Student: The target is a Streptomyces response regulator transcription factor: MRELSAREREIAHLVGRGLTNKEIGKELFVSSKTVEQHLSHVYEKLALTNRRELRDHVQRGILTQGN

The starting antibody Fv, numbered sequentially along each chain, is: VH: EVQLQQSGGELAKPGASVKMSCKSSGYSLRISRLHWAKQAAGAGLEWIGYIFFLAMLIAYNAAFKGKATLAADKSSSTAYMAAAALTSEDSAVYYCARTDIGGVNYWGQGTTLTVSS VL: DVLMTQAPLTLPVSLGDQASISCRSSQALQDSADTNALEWYLQKPGQSPALLIYKAKNRASGVPDRFSGSGSGTDFTLKISRVEAEDLGVYYCFQNYFWHATFGGGTKLEIK

Predicted structure:
Amino acid sequence: MRELSAREREIAHLVGRGLTNKEIGKELFVSSKTVEQHLSHVYEKLALTNRRELRDHVQRGILTQGN
Amino acid sequence: EVQLQQSGGELAKPGASVKMSCKSSGYSLRISRLHWAKQAAGAGLEWIGYIFFLAMLIAYNAAFKGKATLAADKSSSTAYMAAAALTSEDSAVYYCARTDIGGVNYWGQGTTLTVSS
Amino acid sequence: DVLMTQAPLTLPVSLGDQASISCRSSQALQDSADTNALEWYLQKPGQSPALLIYKAKNRASGVPDRFSGSGSGTDFTLKISRVEAEDLGVYYCFQNYFWHATFGGGTKLEIK
Repeated sequence: MRELSAREREIAHLVGRGLTNKEIGKELFVSSKTVEQHLSHVYEKLALTNRRELRDHVQRGILTQGN
Repeated sequence: EVQLQQSGGELAKPGASVKMSCKSSGYSLRISRLHWAKQAAGAGLEWIGYIFFLAMLIAYNAAFKGKATLAADKSSSTAYMAAAALTSEDSAVYYCARTDIGGVNYWGQGTTLTVSS
Repeated sequence: DVLMTQAPLTLPVSLGDQASISCRSSQALQDSADTNALEWYLQKPGQSPALLIYKAKNRASGVPDRFSGSGSGTDFTLKISRVEAEDLGVYYCFQNYFWHATFGGGTKLEIK
């Protein structure tokens, strides 16, 4: 499994806080399509299938700041 | 115009602690990342870490874990870097820098830390 | 962690010369979506660093067009088509594609 990029980790944690792709895009000044592209790479790198699994993953602290 | 104003220079004794600040004007720190870097006299830039304020994520260079602590106060748009157990090797200029989209980037003026021998 | 290696460490030039500075990363920096693959900074004597190039090849606001960046993956280059006195100082490459960011060791541009 490849390590998340800095942007991918940032977006993953915003998903964990319950933000939508549109809200994330607004806060990061990028399109929601760009957010989707990052999330697609996050799902692949973490072997997850959907947004709900990512949110659960982050909220359990599995994706910690320790790397 | 956006400016990053860093706190004034510090003179400290070995074993002491210091806390320096970086105050942003013109933008909220919640919108961007803030990096900290060290530059000892005659040396290059060394990355200490950064804060991603929107999710309160903090990354540290492994070399600075246990030495440096990054924090922020949202109400005052101020970020802090504390350094503990100071030695002469901690003598350096410390910079904060903010990176925004569109190639707009701001650096503070630097805070000089001198740890006496 | 990603190591950023710059060459040369010191680059003596005459005013008007072309200058070329390289930066090599130990792991590929991907330019995916809106992520910055690589940045270039100039630190003039006695000053804070200032951004020259972001995303490997985009000039920051106010940077003269004699500065250009190129490269991808592991190999990046900063070129100055005609060096002026105001260009003297130390140049750093910087990556924050990975969670742990890294500066290059620096290249000092100085007059022969």

All structures and binding effects here are computed estimates, awaiting experimental confirmation.

The first trial changes heavy-chain Arg33 to Asp and light-chain Asp34 to Ser. Is predicted binding increased, decreased or unchanged?

Tutor: Greatly decreased, so the start remains the working design. Arg33 forms a salt bridge with target Glu10, which Asp would probably repel, while Asp34 only grazes target Arg7 and His38. The variant cannot be placed reliably, and neither replacement is isolated.

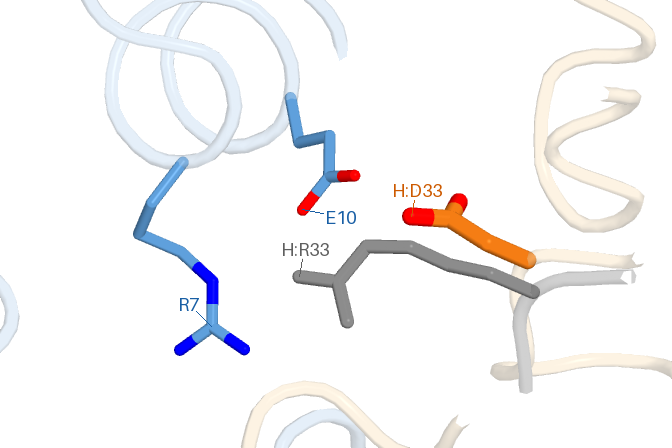
Heavy-chain Arg33 to Asp, overlaid on the earlier pose near target Arg7 and Glu10, with the old side chain gray, the new orange and the target blue. Each close-up shows one of several predicted models, with close polar atoms joined by dashes; the text follows the consensus of the predictions, so the two can differ.

Student: Heavy-chain Tyr50 to Asn with light-chain Ser32 to Ala: better, worse or a tie?

Tutor: Predicted worse, so both are dropped. Tyr50 hydrogen-bonds to target Glu10, apparently beyond the shorter Asn's reach. Light-chain position 32 makes only glancing contact either way, so the lost bond is the likelier cause.

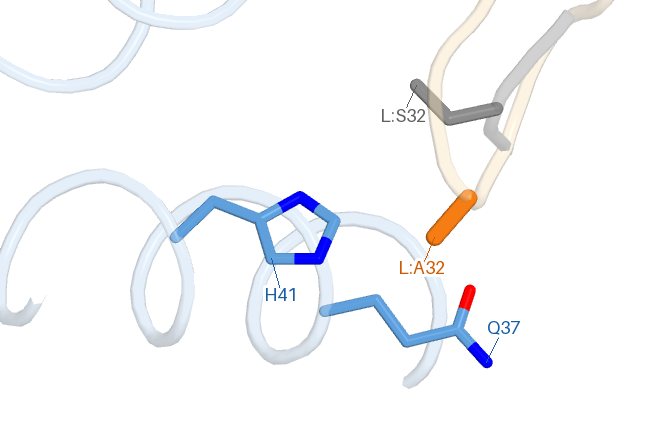
Light-chain Ser32 to Ala, beside target Gln37 and His41.

Student: Is heavy-chain Phe52 to Ile with Leu57 to Asp likely to harm binding?

Tutor: Yes, severe harm is predicted, and neither stays. Phe52 rests against target Glu10, Leu14 and Leu28, and Leu57 against target His13. No trustworthy pose emerges, but losing a ring and adding charge plausibly suits this partly hydrophobic patch poorly.

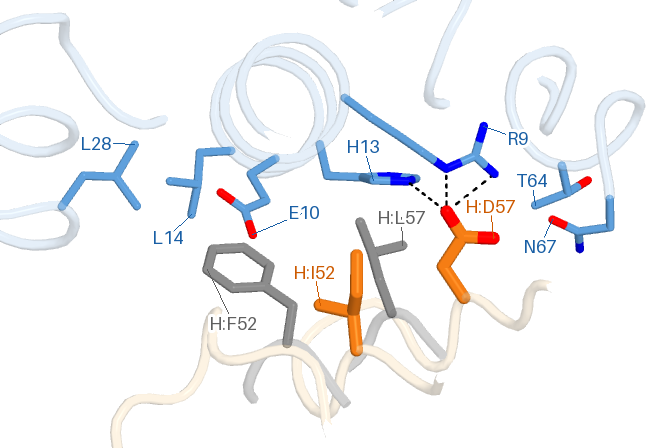
Heavy-chain Phe52 to Ile and Leu57 to Asp, with target Glu10, His13, Leu14 and Leu28.

Student: How would you classify the effect of heavy-chain Ile101 to Asn?

Tutor: Predicted binding increases, and Asn101 joins the working design. Ile lies against target Phe29, whereas the polar Asn only brushes target Arg7 and Leu28. These contacts don't explain the gain.

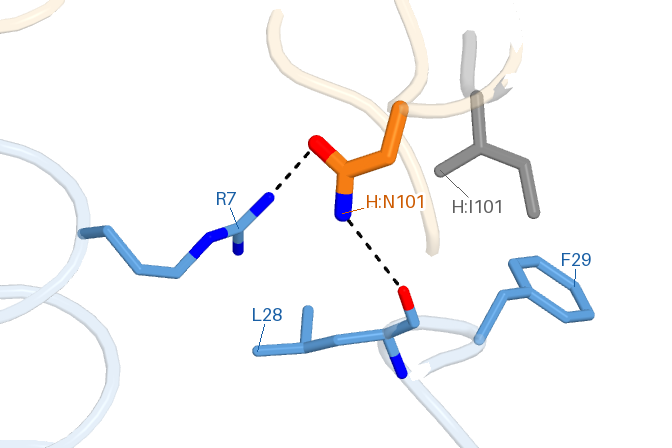
Heavy-chain Ile101 to Asn, with target Arg7, Leu28 and Phe29.

Student: What tag goes to heavy-chain Phe52 to Pro with Ala55 to Gly?

Tutor: Far worse in the prediction, so both are discarded. Beforehand, Phe52 covers the target's leucines and Ala55's backbone hydrogen-bonds to target Arg17. Afterward, the pose is uncertain. Pro removes the aromatic ring, and either replacement could reshape the loop.

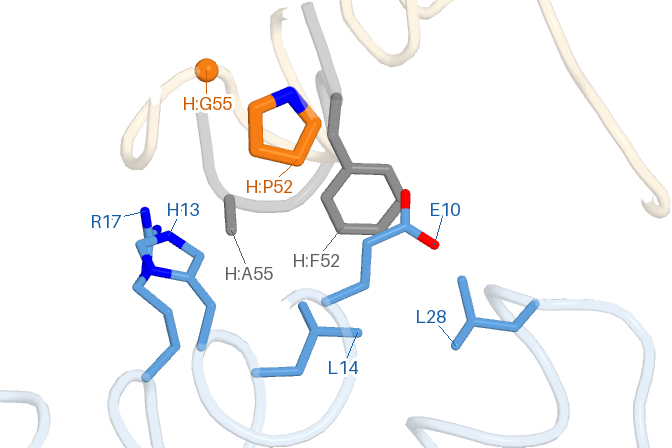
Heavy-chain Phe52 to Pro and Ala55 to Gly, near target Leu14, Arg17 and Leu28.

Student: Is heavy-chain Ile58 to Thr likely to hurt?

Tutor: Yes, a large loss is predicted, so Ile stays. Ile has no lasting target contact, while Thr gains a backbone-to-backbone hydrogen bond with target Gly66. That leaves the loss unexplained, and shows that a new bond need not mean a better design.

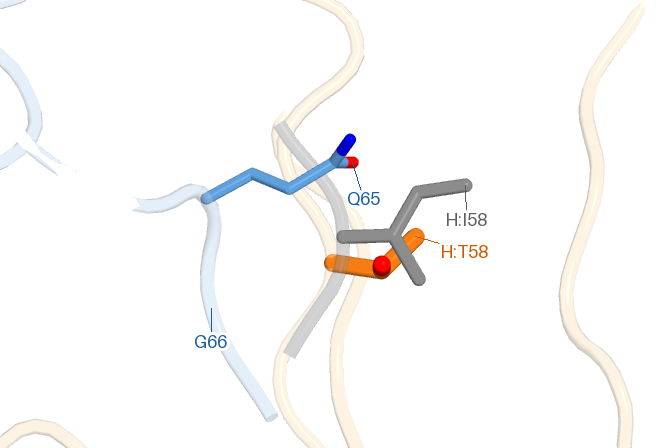
Heavy-chain Ile58 to Thr, beside target Gln65 and Gly66.

Student: Does light-chain Ala33 to Val with Phe98 to Tyr raise binding, lower it or leave it unchanged?

Tutor: It raises predicted binding, and both carry forward. Like Ala, Val33 sits against target Gln37 and His38, perhaps filling the space better. Either ring at 98 merely skims target Ala6, and light-chain Asp34 loses its packing against target His38. Neither replacement can take sole credit.

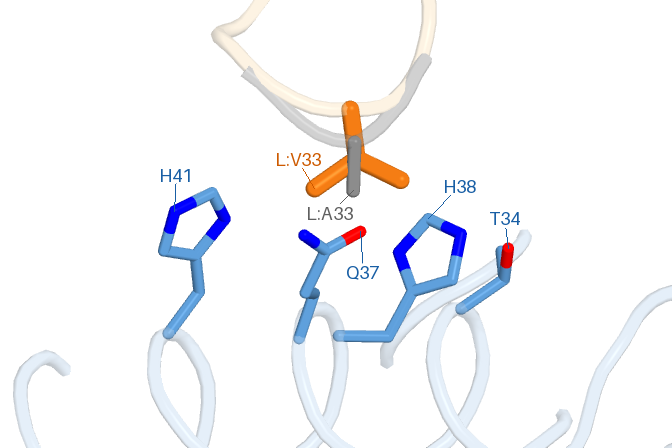
Light-chain Ala33 to Val, with target Thr34, Gln37, His38 and His41.

Student: Better, worse or tied for light-chain Tyr97 to Phe with Trp99 to Val?

Tutor: Worse, as modelled, and neither is kept. Phe97 preserves the packing against target Ser5 and the backbone bond to target Ala6. Trp99 spans target Ala6 and Arg9, but Val reaches only Arg9, suggesting that the broad ring matters.

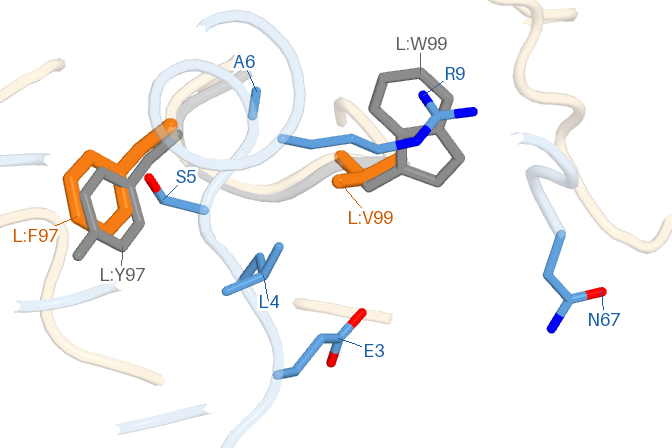
Light-chain Tyr97 to Phe and Trp99 to Val, near target Ser5, Ala6 and Arg9.

Student: Would light-chain Ser32 to Ala with Asp34 to Tyr be harmful?

Tutor: Yes, it is predicted to be very harmful, and both are dropped. In the working design, Ser32 hydrogen-bonds to target His41, which Ala's side chain cannot do. Tyr34 presses against target Arg7, where Asp hardly touches, but light-chain Asp31 loses its packing against His41. A looser hold on that histidine may contribute.

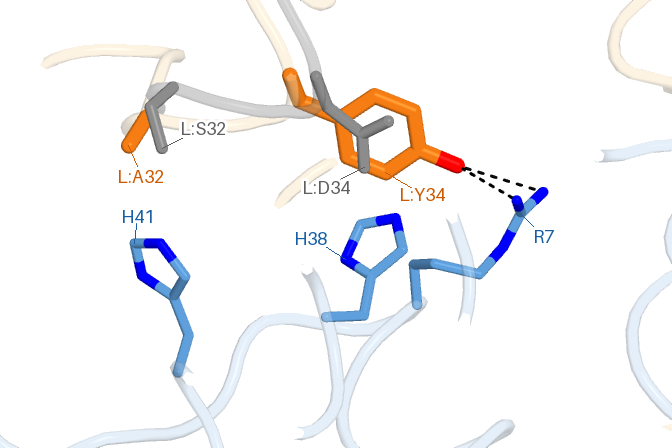
Light-chain Ser32 to Ala and Asp34 to Tyr, with target Arg7, His38 and His41.

Student: How does binding respond to light-chain Tyr98 to Gln with Trp99 to Asn?

Tutor: Predicted binding falls sharply, so the working design stands. Position 98 still just grazes target Ala6, while Asn99 keeps target Arg9 but loses Trp's contact with Ala6. This again points toward Trp99 without isolating it.

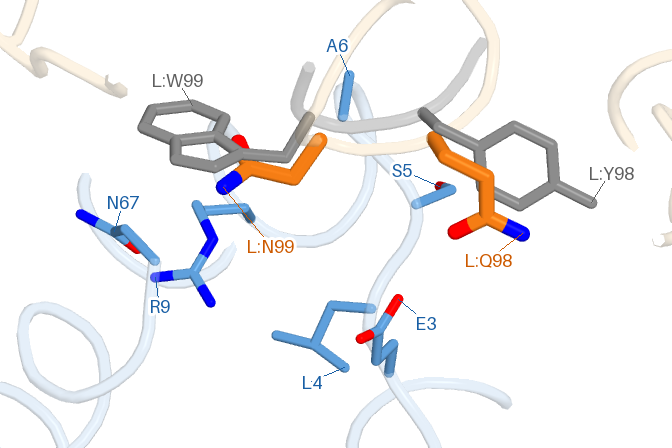
Light-chain Tyr98 to Gln and Trp99 to Asn, near target Ser5, Ala6 and Arg9.

Student: How would you tag light-chain Val33 to His with Asp34 to Ser?

Tutor: Far worse by prediction, and neither stays. Val's packing against target Gln37 and His38 disappears, and neither new residue holds a contact. Light-chain Asp31 and Ser32 also let go of target His41. The bulkier His may not fit where Val does.

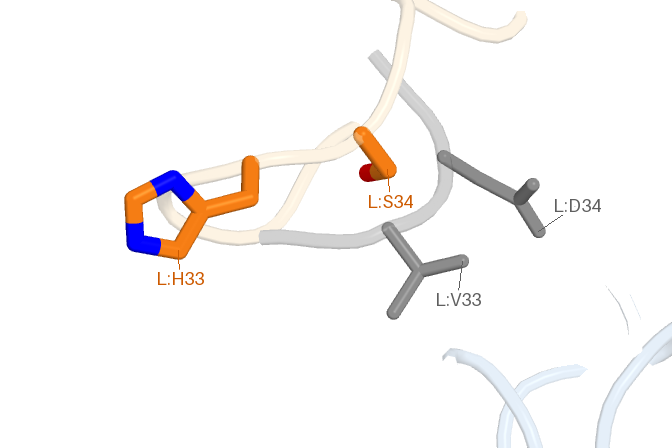
Light-chain Val33 to His and Asp34 to Ser, with the old binder overlaid on the new pose and no target residue within drawing range.

Student: Is harm likely from heavy-chain Phe52 to Leu with Met56 to Leu?

Tutor: Yes, the computed loss is large, so both are rejected. Leu52 retains target Glu10 but loses Leu14 and Leu28. Leu56 settles against target Arg17, which Met only brushes, yet that apparently cannot make up for the missing ring.

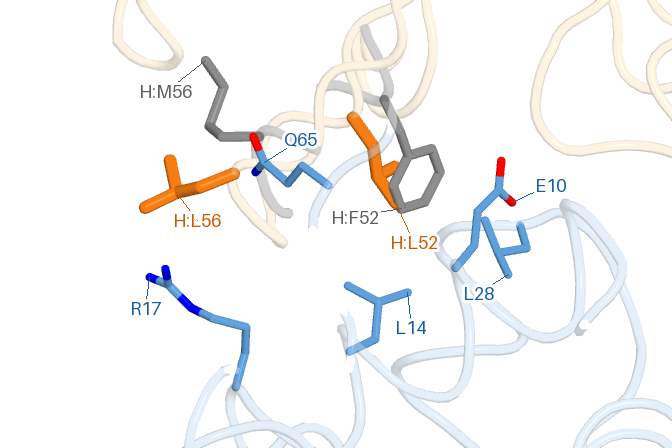
Heavy-chain Phe52 to Leu and Met56 to Leu, with target Glu10, Leu14, Arg17 and Leu28.

Student: With light-chain Tyr97 to Phe alone, is binding increased, decreased or unchanged?

Tutor: About unchanged in the prediction, so Tyr remains. Both residues lie against target Ser5 and bond to target Ala6 through the backbone, so the hydroxyl seems dispensable. This implicates Trp99 to Val in the earlier pairing's loss.

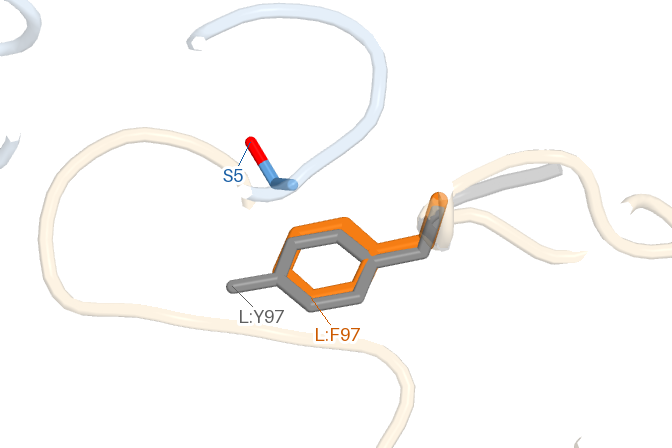
Light-chain Tyr97 to Phe, beside target Ser5.

Student: Is heavy-chain Leu54 to Ile better, worse or a tie?

Tutor: Predicted worse, so Leu is retained. Both contact target Leu14, and Ile adds packing against target Glu27 and a backbone hydrogen bond to target Arg17. The contacts don't account for the decline, though branching nearer the backbone might strain the loop.

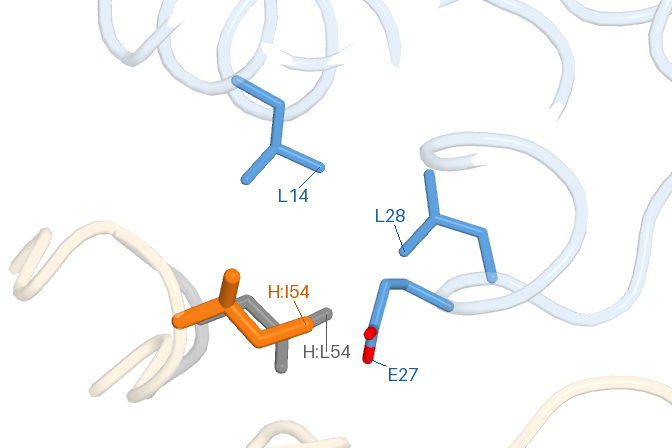
Heavy-chain Leu54 to Ile, with target Leu14, Glu27 and Leu28.

Student: Is heavy-chain Leu29 to Ala with Ser32 to Leu likely to be harmful?

Tutor: No, it is predicted to help, and both enter the working design. Position 29 has no steady target contact either way, but Leu32 reaches target Leu28, unlike Ser. Nearby, heavy-chain Arg30 trades packing against target Phe29 for a salt bridge with target Glu27. Extra hydrophobic coverage is a plausible reason, although Ala29 may contribute indirectly.

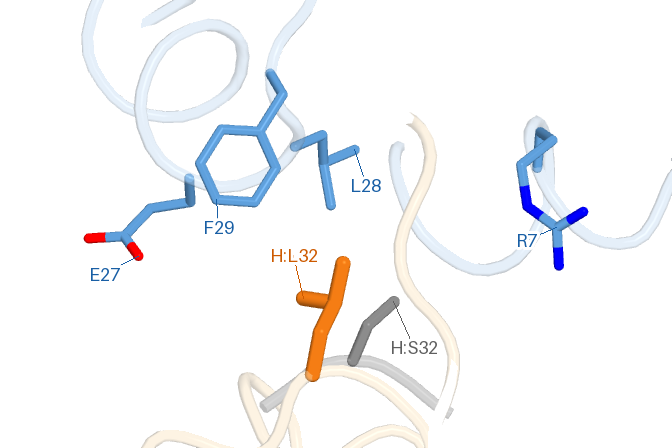
Heavy-chain Ser32 to Leu, with target Arg7, Glu27, Leu28 and Phe29.

Student: How would you classify heavy-chain Leu32 to Met with light-chain Asp34 to Glu?

Tutor: Predicted binding is essentially unchanged, and neither is adopted. Met keeps target Leu28 and adds Phe29, while Glu turns a faint contact with target Arg7 into a salt bridge. Light-chain His100 loses its hydrogen bond to target Asn67's backbone, possibly offsetting those additions.

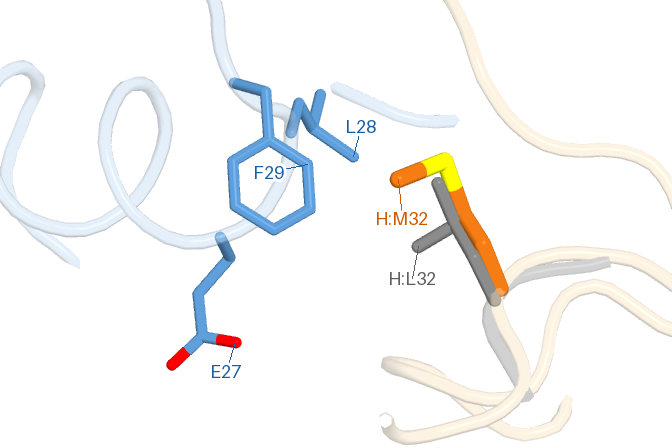
Heavy-chain Leu32 to Met, with target Glu27, Leu28 and Phe29.

Student: Which tag fits light-chain Asn96 to Ser?

Tutor: A predicted tie, so Asn stays. Asn hydrogen-bonds to target Arg7 through both backbone and side chain. Ser keeps only the backbone bond, suggesting that the other adds little.

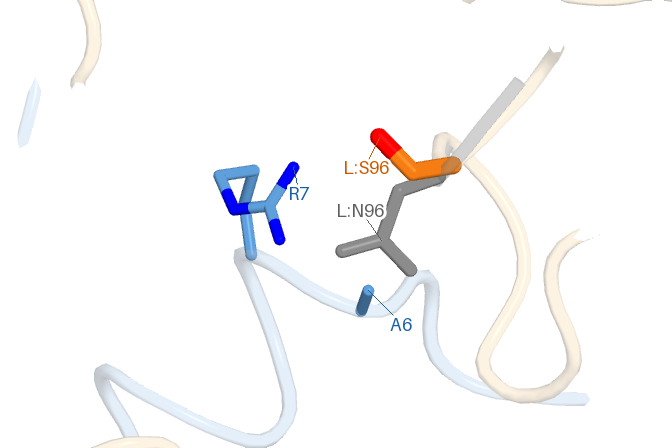
Light-chain Asn96 to Ser, beside target Ala6 and Arg7.

Student: Which design comes out best overall?

Tutor: The one carrying heavy-chain Leu29 to Ala, Ser32 to Leu and Ile101 to Asn, plus light-chain Ala33 to Val and Phe98 to Tyr. It is predicted to be far better than the start, with a confidently modelled interface: VH: EVQLQQSGGELAKPGASVKMSCKSSGYSARILRLHWAKQAAGAGLEWIGYIFFLAMLIAYNAAFKGKATLAADKSSSTAYMAAAALTSEDSAVYYCARTDNGGVNYWGQGTTLTVSS VL: DVLMTQAPLTLPVSLGDQASISCRSSQALQDSVDTNALEWYLQKPGQSPALLIYKAKNRASGVPDRFSGSGSGTDFTLKISRVEAEDLGVYYCFQNYYWHATFGGGTKLEIK

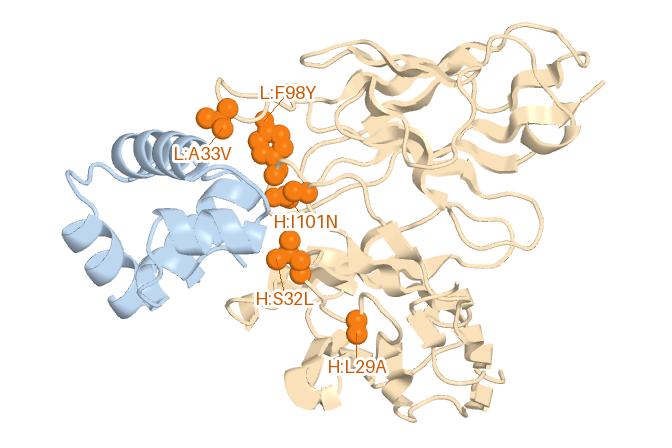
The final complex, with the target pale blue, the binder pale orange and the replaced side chains as orange spheres.

Student: What does this target want from a binder?

Tutor: On the heavy chain, the predictions favor hydrophobic cover over target Leu14 and Leu28, from aromatic Phe52, Leu54 and Leu or perhaps Met at 32. They also favor polar partners for target Glu10, supplied by positively charged Arg33 and hydrogen-bonding Tyr50.

On the light chain, they favor Ser32's hydroxyl at target His41, compact Val33 against target Gln37 and His38, Tyr or Phe at 97 over target Ser5, and broad Trp99 across target Ala6 and Arg9.

They disfavor shrinking heavy-chain Phe52 or light-chain Trp99, Asp at heavy-chain 33 or 57, and His at light-chain 33, though those lessons come from paired replacements. Heavy-chain Ile54 and Thr58 are each disfavored alone, despite making extra contacts.